User: What is the target?

Reply: It is an alphaproteobacterial protein annotated as D-fructose-6-phosphate amidotransferase, possibly just one domain of it.

User: Here are the sequences.

Target: MVALRETFSLPTFRPWRRKQRNGPRSEHRRENVAAYIVVDSAVHDLESFKAYSERVGAVLEAHGGKPIAVAEPEHLEGQWFPSRVVILEFPDEEAARGWYNSSEYQEIIPLRQRAAEDGLVLVRGL

Starting nanobody: QVQLVESGGGLVQPGGSLRLSCAASGSTLRIRYSGWYRQAPGKQRELVAHIKSKDNIYYADSVKGRFTISRDNAKNTVYLQMNSLKPEDTAVYYCNERRSAGDPGFNGGRVVVTSWGQGTQVTVSS

Folding the sequences together gives this model.
């Protein structure tokens, strides 16, 4: 934990915990904007889904992702009526893509797909 | 797993009526929504109506005032009364149920299990 911004301090303790490394960002690009994976999930086999659900949390954490919603939505209007919506927050788009494309996540996707009809999109935050 | 069996479809003249039934069996999970979707040839499946409670009912604009959804919890059966039928109501009608459980991978999260019936044909000939 801890990022050190005051680099001219002479010998200090190093942070023992670091955020995951990502590519450098320049201040003339809005590269430090959070990114979101939004999941429309229609689970049809709860027992099979448990195998996926028990494993995905650790994979998310390893890539800096965190669940900010895992919910039965309330239908307000229209033809889009998802049964379950998941919103996952990542530090940036690269982290979200890194998670999705990782061998760890790709290994468990078949568990999800056997149990559910899902749509996933990546959305860059403001 | 929930099994859903639709009945009540058939051939009817324009202006006629049909009553669809969907009987559910095989689950003790709390029911959240019961609903009807339809799909005409060459068209996307569309939501027709759903019911969460007597105070939480949705109808697609194309069927408002003509169709009525209701549920008999004692019989585990949802109904769609279809009046003033038009040729554009011709479709396969699918029963849909959503039932809820806690998500084993995300404390405080929900898993919603979605079940579909096999469909029943409604044909309104002009």
């Amino acid at each position: 934990m801890v990022a050190l911004r005051e680099t001219f301090s002479l010998p200090t303790f190093r942070p023992w915990r670091r955020k995951q490394r990502n590519g450098p960002r320049s201040e003339h690009r809005r590269e430090n904007v959070a990114a979101y994976i939004v999941v429309d999930s229609a689970v049809h086999d709860l027992e099979s889904f448990k195998a996926y659900s028990e494993r995905v949390g650790a994979v998310l954490e390893a890539h800096g992702g965190k669940p900010i919603a895992v919910a039965e939505p309330e239908h307000l209007e229209g033809q889009w009526f998802p049964s379950r919506v998941v919103i996952l927050e990542f530090p940036d788009e690269e982290a979200a893509r890194g998670w999705y494309n990782s061998s760890e996540y790709q290994e468990i996707i078949p568990l999800r797909q056997r149990a559910a009809e899902d749509g996933l999109v990546l959305v860059r935050g403001l | 797993q929930v099994q859903l069996v639709e009945s009540g479809g058939g051939l009817v003249q324009p202006g006629g009526s049909l009553r669809l039934s969907c009987a559910a069996s095989g689950s003790t999970l709390r029911i959240r929504y019961s609903g009807w979707y339809r799909q005409a040839p060459g068209k996307q499946r569309e939501l027709v109506a759903h019911i969460k409670s007597k105070d939480n009912i949705y109808y697609a604009d194309s069927v408002k005032g003509r169709f009525t959804i209701s549920r008999d919890n004692a019989k585990n059966t949802v109904y769609l009364q279809m009046n003033s039928l038009k040729p554009e109501d011709t479709a396969v009608y699918y029963c849909n149920e959503r039932r809820s459980a806690g998500d084993p991978g995300f404390n405080g999260g929900r898993v919603v299990v979605t079940s579909w019936g096999q469909g029943t044909q409604v044909t309104v000939s002009s």

Where is the site?

Reply: It spans a hydrophobic patch around the target's Leu46, Phe49 and Val56, nearby strands carrying Val43, Val70 and Arg84, and loops bearing Glu72, His75 and Phe81. The nanobody's CDR3 makes most of the contacts. Structures and binding outcomes here are all predictions, with no measurements behind them.

Numbering is sequential along each chain, with no antibody scheme. Replacements are always in the binder, and the residues they touch belong to the target. Each step is compared with the reference, the best design so far.

User: The first step changes CDR1: Leu29 to Pro and Arg32 to Leu. Leu29 grazes Leu46, and Arg32 forms a salt bridge with Glu72. Does this reduce binding?

Reply: No, predicted binding holds, and the reference stays. Pro29 makes no lasting contact, while Leu32 still rests against Glu72. The binder's Lys52 takes over the salt bridge, which may compensate.

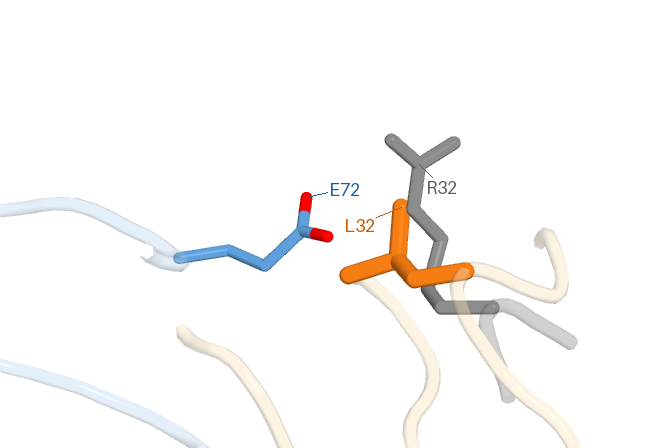
Arg32 to Leu beside Glu72, with the old side chain gray, the new one orange and target residues blue. The close-ups each come from a single predicted structure, whose polar contacts are dashed; the text goes by what most predictions agree on, which may be fewer bonds.

User: In CDR3, Arg98 hydrogen-bonds to the backbone of Phe81 and Pro82, and Val113 touches Val43, His44 and Leu46. Will Arg98 to Leu with Val113 to Phe engage the target more strongly?

Reply: No, far less strongly in the prediction. No reliable pose emerges, so new contacts are unknown. Leucine's side chain cannot donate hydrogen bonds, a plausible cause.

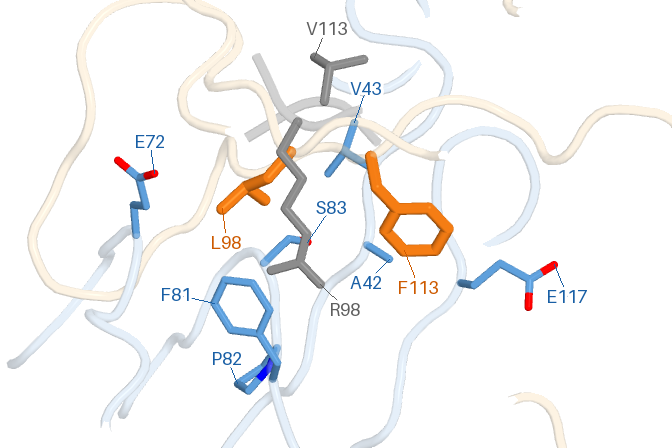
Arg98 to Leu and Val113 to Phe, overlaid on the earlier pose near Val43, Phe81 and Pro82.

User: Does Arg98 to Leu hurt when paired with Ala101 to Arg? Ala101, also in CDR3, only brushes Leu46.

Reply: Yes, it hurts predicted binding badly, again leaving the pose uncertain. Suspicion falls on the shared replacement, Arg98 to Leu.

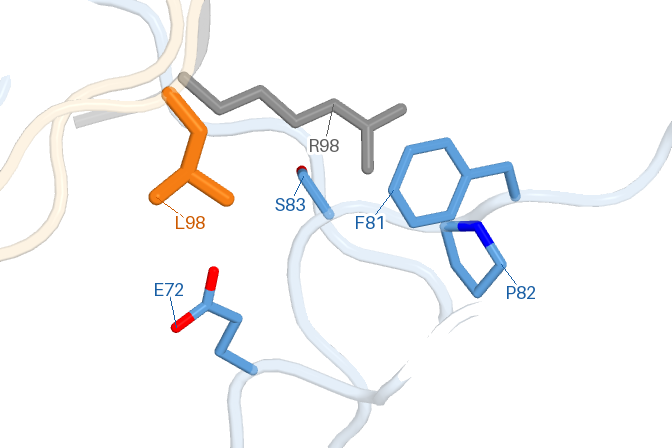
Arg98 to Leu, overlaid on the earlier pose near Phe81, Pro82 and Ser83.

User: In CDR3, Asp103 contacts Ser53, Val70 and Arg84, while Arg110's backbone bonds to Val70 and Arg84. Is Asp103 to Asn with Arg110 to Lys better, worse or the same?

Reply: About the same, as modelled, so the reference stays. Asn103 loses its hold and Lys110 only skims its partners, suggesting the original contacts contribute little.

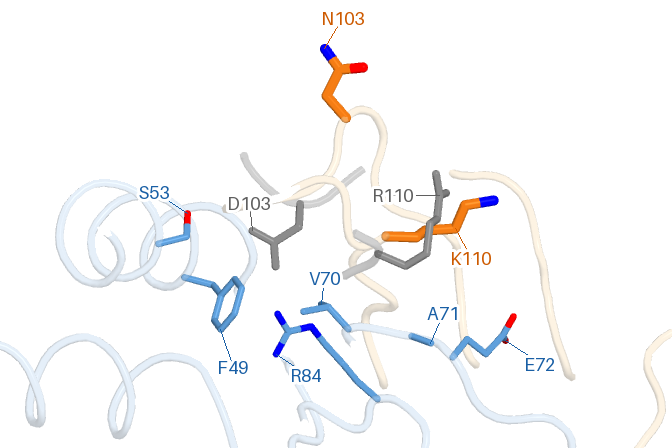
Asp103 to Asn and Arg110 to Lys near Ser53, Val70 and Arg84.

User: Tyr33 in CDR1 lies against Phe81, and Val112 in CDR3 against Glu72 and Ser83. Gain, loss or no change from Tyr33 to Arg with Val112 to Ile?

Reply: A predicted gain, and this becomes the reference. Arg33 keeps the Phe81 contact, and Ile112 additionally reaches Arg84. Isoleucine's extra carbon may fill space, and arginine can lie well against an aromatic ring, but their shares cannot be separated.

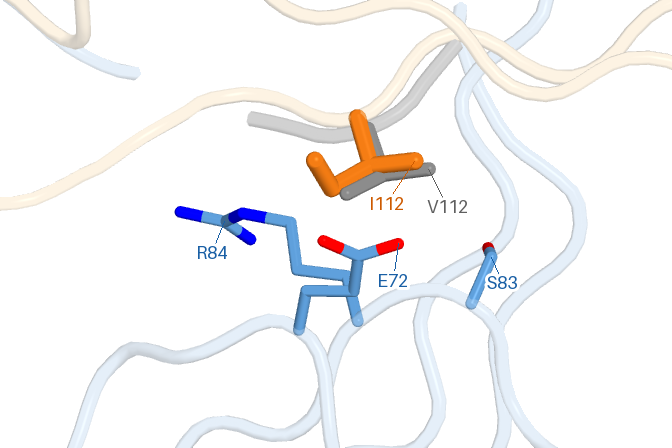
Val112 to Ile beside Glu72, Ser83 and Arg84.

User: Val113 now touches His44 and Leu46. Its neighbour Thr114 bonds to Ser83 and pairs backbones with Val43. Would Val113 to Leu with Thr114 to Val make binding worse or better?

Reply: Better, by prediction, and both carry forward. Leu113 keeps the same partners. Val114 retains the backbone pairing and trades the Ser83 bond for contact with Ala42. Together they probably bury more nonpolar surface along this strand.

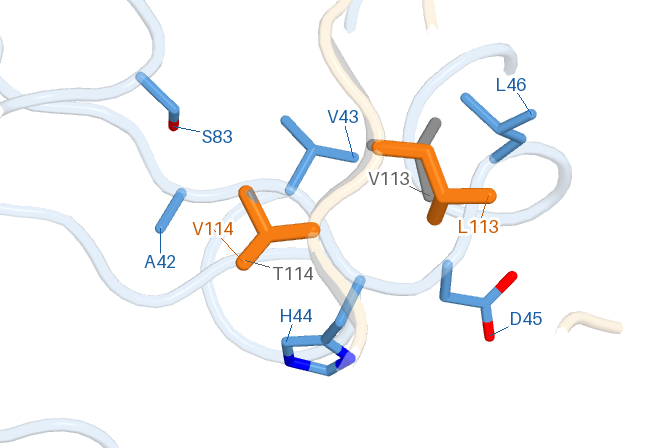
Val113 to Leu and Thr114 to Val near Ala42, Val43, His44 and Leu46.

User: In CDR3, Phe106 sits against Val56 and Pro67, while Asn107 has no lasting partner. Does Phe106 to Tyr with Asn107 to Ile reduce binding?

Reply: No, computed binding holds, and the reference stays. Tyr106 moves to Gly57 while Ile107 takes over Pro67, perhaps an even exchange.

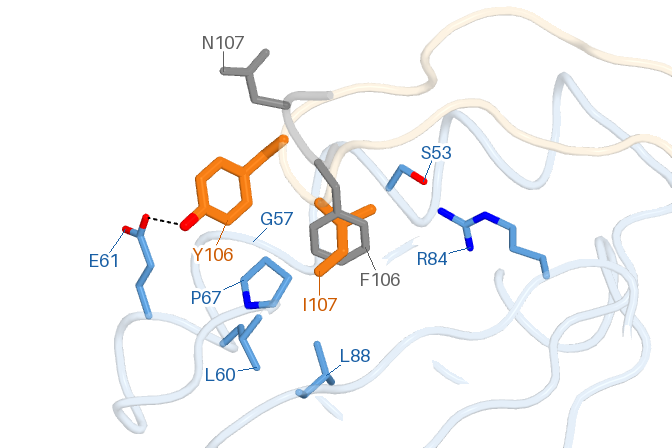
Phe106 to Tyr and Asn107 to Ile near Gly57, Leu60 and Pro67.

User: Will Phe106 to Tyr engage the target more strongly alongside Arg110 to Tyr? Arg110 currently holds Arg84 through a backbone hydrogen bond.

Reply: No, less strongly, the prediction says. Tyr106 touches Val56, Pro67 and Val70, and Tyr110 keeps the backbone bond. These contacts do not explain the decline.

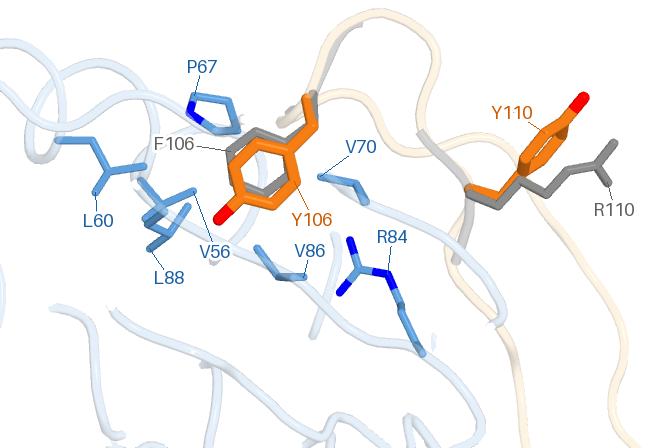
Phe106 to Tyr and Arg110 to Tyr near Val56, Pro67, Val70 and Arg84.

User: Does Arg98 to Lys with Phe106 to Leu hurt? These residues hold the Phe81 loop and the Val56 and Pro67 patch, respectively.

Reply: Yes, it hurts modelled binding severely. Leu106 touches Pro67 and Val70. Lys98 bonds to Ser83 instead of the Phe81 and Pro82 backbone, and the binder's Leu47 and His50 lose their bonds to Gln79 and His75. Positive charge alone seems unable to replace arginine's branched hydrogen-bonding group, though Leu106 may also contribute.

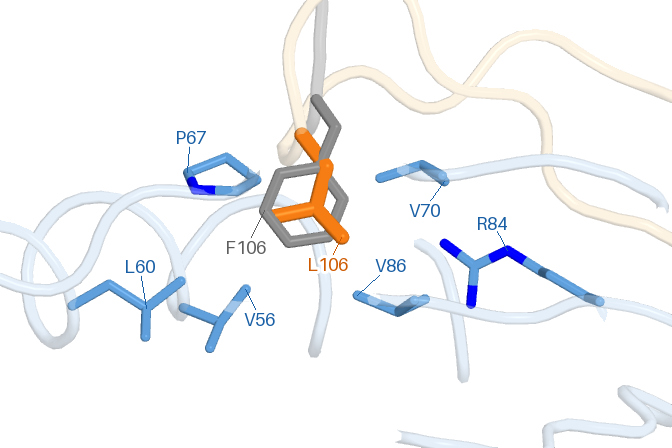
Phe106 to Leu near Val56, Pro67 and Val70.

User: Arg33 and Arg98 both lean on Phe81, and Ala101 now touches Leu46. Is Arg33 to Ile, Arg98 to Trp and Ala101 to Ile better, worse or the same?

Reply: Predicted to be much worse. Ile101 keeps Leu46, but Ile33 leaves Phe81. Trp98 touches Glu72, Pro82 and Ser83 without arginine's hydrogen bonds, so bulk appears to be no substitute.

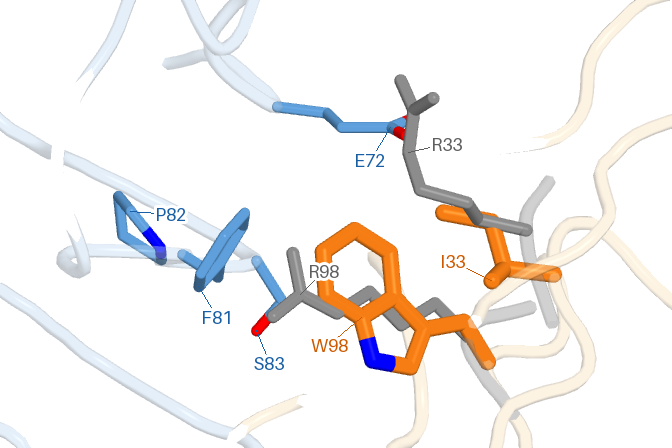
Arg98 to Trp and Arg33 to Ile near Glu72, Phe81 and Pro82.

User: In this reference, Asp103 and Asn107 have no stable contacts, and Arg110 has its backbone bond to Arg84. Gain, loss or no change from Asp103 to Leu, Asn107 to Ile and Arg110 to Tyr?

Reply: A computed gain, giving a new reference. Leu103 nestles against Leu46, Phe49, Lys50 and Ser53. Ile107 touches Pro67, and its backbone bonds to Arg84. Tyr110 lies on Val70 and Arg84 and bonds to Glu72's backbone. The binder's Phe106 also reaches Phe49.

The loop probably now covers the hydrophobic patch more fully. Ile107 and Tyr110 each bring no predicted gain alongside Tyr106, so the combination may matter.

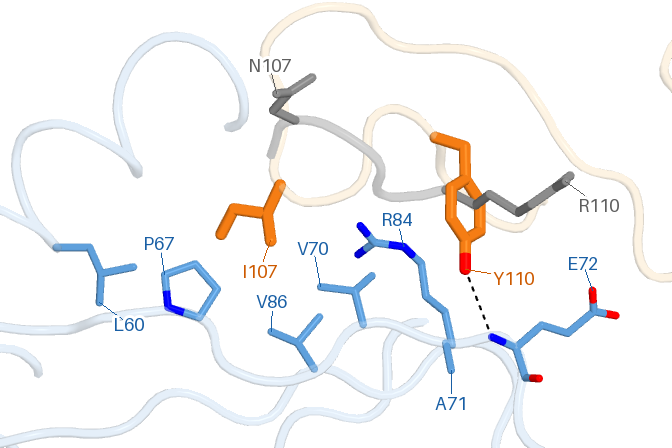
Arg110 to Tyr and Asn107 to Ile near Pro67, Val70, Glu72 and Arg84.

User: Tyr58 in CDR2 rests on His75 and bonds to Gly78's backbone, while Ile107 covers Pro67. Would Tyr58 to Lys with Ile107 to Leu make binding worse or better?

Reply: Far worse, as predicted. Leu107 keeps its contacts and adds Leu60. Lys58 bonds to His75 but gives up Gly78, and the binder's Arg33, Leu47 and His50 lose contacts nearby. Tyrosine's ring may brace this side of the interface.

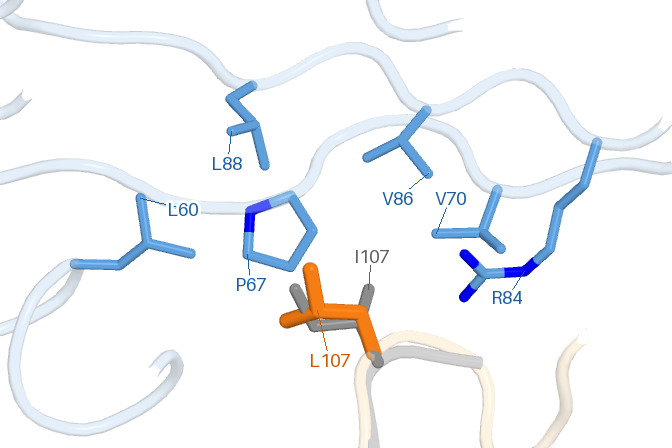
Ile107 to Leu near Leu60, Pro67 and Arg84.

User: Arg98 still grips the Phe81 loop, and Leu113 lies against Val43 and Leu46. Does Arg98 to Tyr with Leu113 to Lys reduce binding?

Reply: Yes, it sharply reduces predicted binding, and the pose shifts. Tyr98 touches only Ser83, and Lys113 hardly meets the target. Both the lost hydrogen bonds and a charge beside nonpolar residues could be responsible.

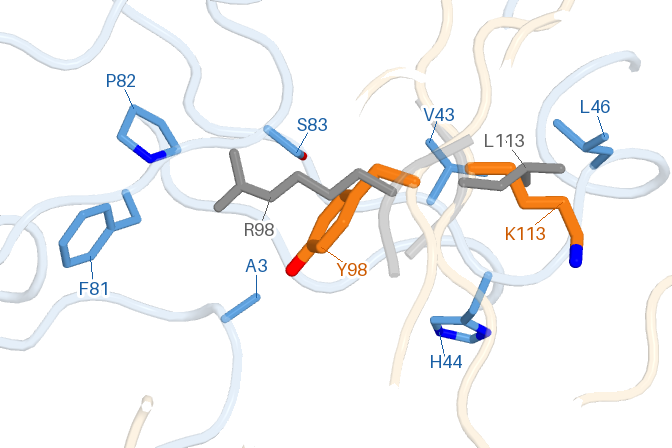
Arg98 to Tyr and Leu113 to Lys near Val43, Leu46, Phe81 and Ser83.

User: Ile107 touches Pro67, and Tyr110 contacts Val70, Glu72 and Arg84. Will Ile107 to Leu with Tyr110 to Arg engage the target more strongly?

Reply: No, less strongly in the model. Leu107 spreads over Val56, Leu60 and Pro67 but loses its backbone bond to Arg84, which Arg110 only grazes. With Leu103 in place, the loop may rely on tyrosine's packing, though Leu107 could share the blame.

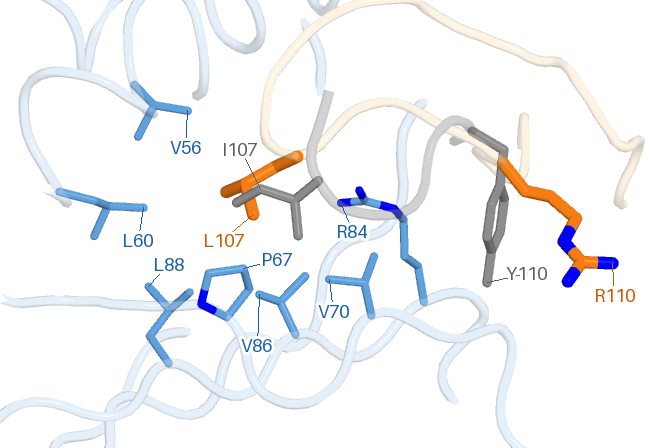
Ile107 to Leu and Tyr110 to Arg near Leu60, Pro67, Val70 and Arg84.

User: Tyr58 holds His75 and Gly78, Arg98 holds the Phe81 loop, and Phe106 touches Phe49, Ser53, Val56 and Arg84. Do Tyr58 to Trp, Arg98 to Val and Phe106 to Tyr hurt?

Reply: Yes, computed binding suffers greatly. Tyr106 keeps most of its partners, but Trp58 moves to Phe81 and Val98 scarcely reaches Ser83. The lost anchors at 58 and 98 are the likelier causes.

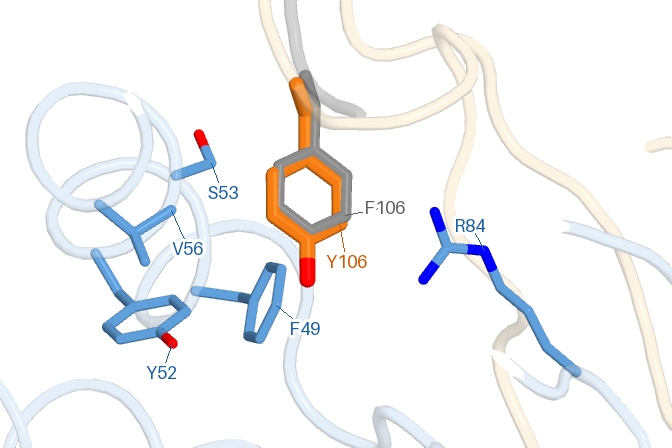
Phe106 to Tyr near Phe49, Ser53 and Val56.

User: With Phe106 on that same patch and Leu113 on Val43 and Leu46, is Phe106 to Tyr plus Leu113 to Tyr better, worse or the same?

Reply: Predicted to be about the same, so the reference stays. Tyr106 preserves phenylalanine's contacts, and Tyr113 touches His44 and Leu46. Both spots seem able to accommodate a tyrosine.

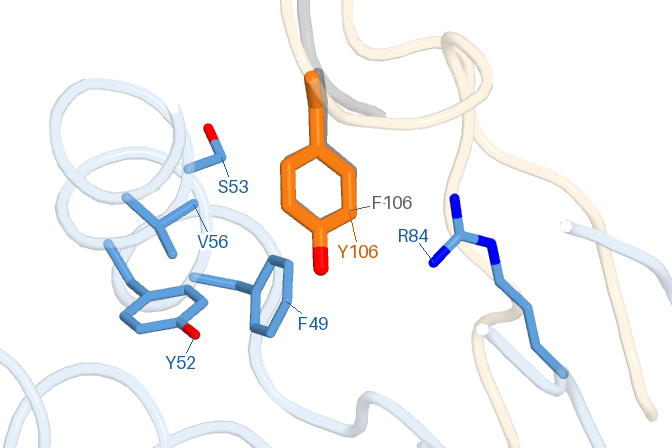
Phe106 to Tyr among Phe49, Ser53, Val56 and Arg84.

User: Ile112 and Val114 both pair backbones with Val43. Ile112 also touches Ser83 and Arg84, and Val114 touches Ala42. Gain, loss or no change from Ile112 to Lys with Val114 to Tyr?

Reply: A large predicted loss, with a shifted pose. Lys112 forms a salt bridge with Glu72, displacing the binder's Arg32, and Tyr114 finds no lasting partner. Both backbone bonds to Val43 disappear, suggesting this stretch needs compact nonpolar side chains at these positions.

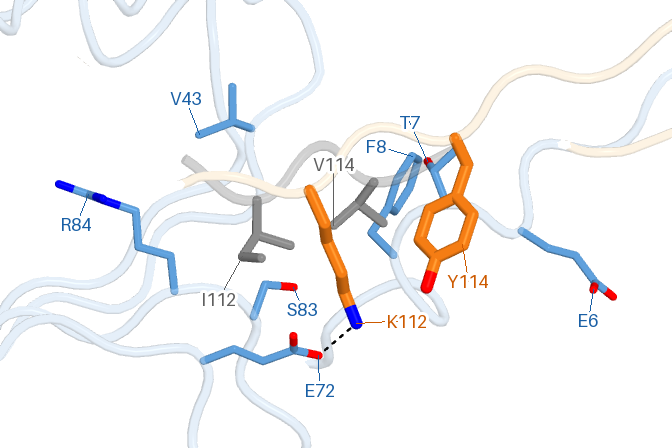
Ile112 to Lys and Val114 to Tyr near Val43, Glu72 and Arg84.

User: Which design is best overall?

Reply: The reference carrying Tyr33 to Arg, Asp103 to Leu, Asn107 to Ile, Arg110 to Tyr, Val112 to Ile, Val113 to Leu and Thr114 to Val. It is predicted to bind far better than the start, with a confidently modelled interface.

Its sequence is: QVQLVESGGGLVQPGGSLRLSCAASGSTLRIRRSGWYRQAPGKQRELVAHIKSKDNIYYADSVKGRFTISRDNAKNTVYLQMNSLKPEDTAVYYCNERRSAGLPGFIGGYVILVSWGQGTQVTVSS

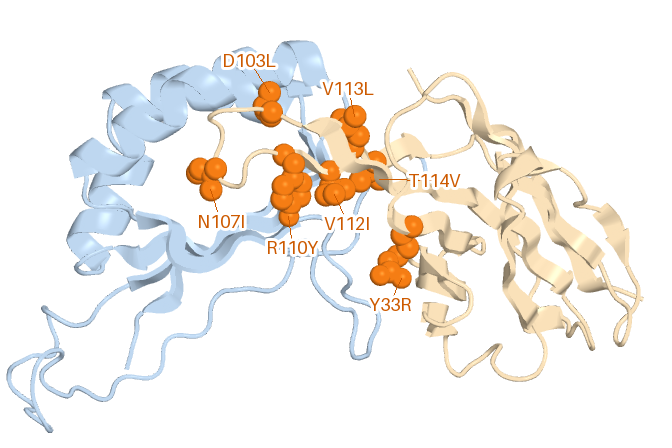
The final complex, with the target pale blue, the binder pale orange and changed side chains as orange spheres.

User: What does this target want from a binder?

Reply: The predictions favor a largely hydrophobic CDR3: Leu103 and an aromatic residue at 106 against the target's Phe49 helix, Ile107 on Pro67, and Tyr110 across Val70 and Arg84. Compact, branched side chains at 112 and 114 accompany backbone pairing with Val43, while leucine or tyrosine suits 113.

They also favor keeping Arg98 bonded to the backbone of the target's Phe81 and Pro82, with Arg33, His50 and Tyr58 holding the loop from His75 to Phe81. The binder's Arg32 looks more negotiable.

Since replacements come in groups, individual roles remain inferences. The predictions argue against replacing Arg98, even with lysine, exchanging Tyr58, putting lysine at 112 or 113, or adding a bulky ring at 114.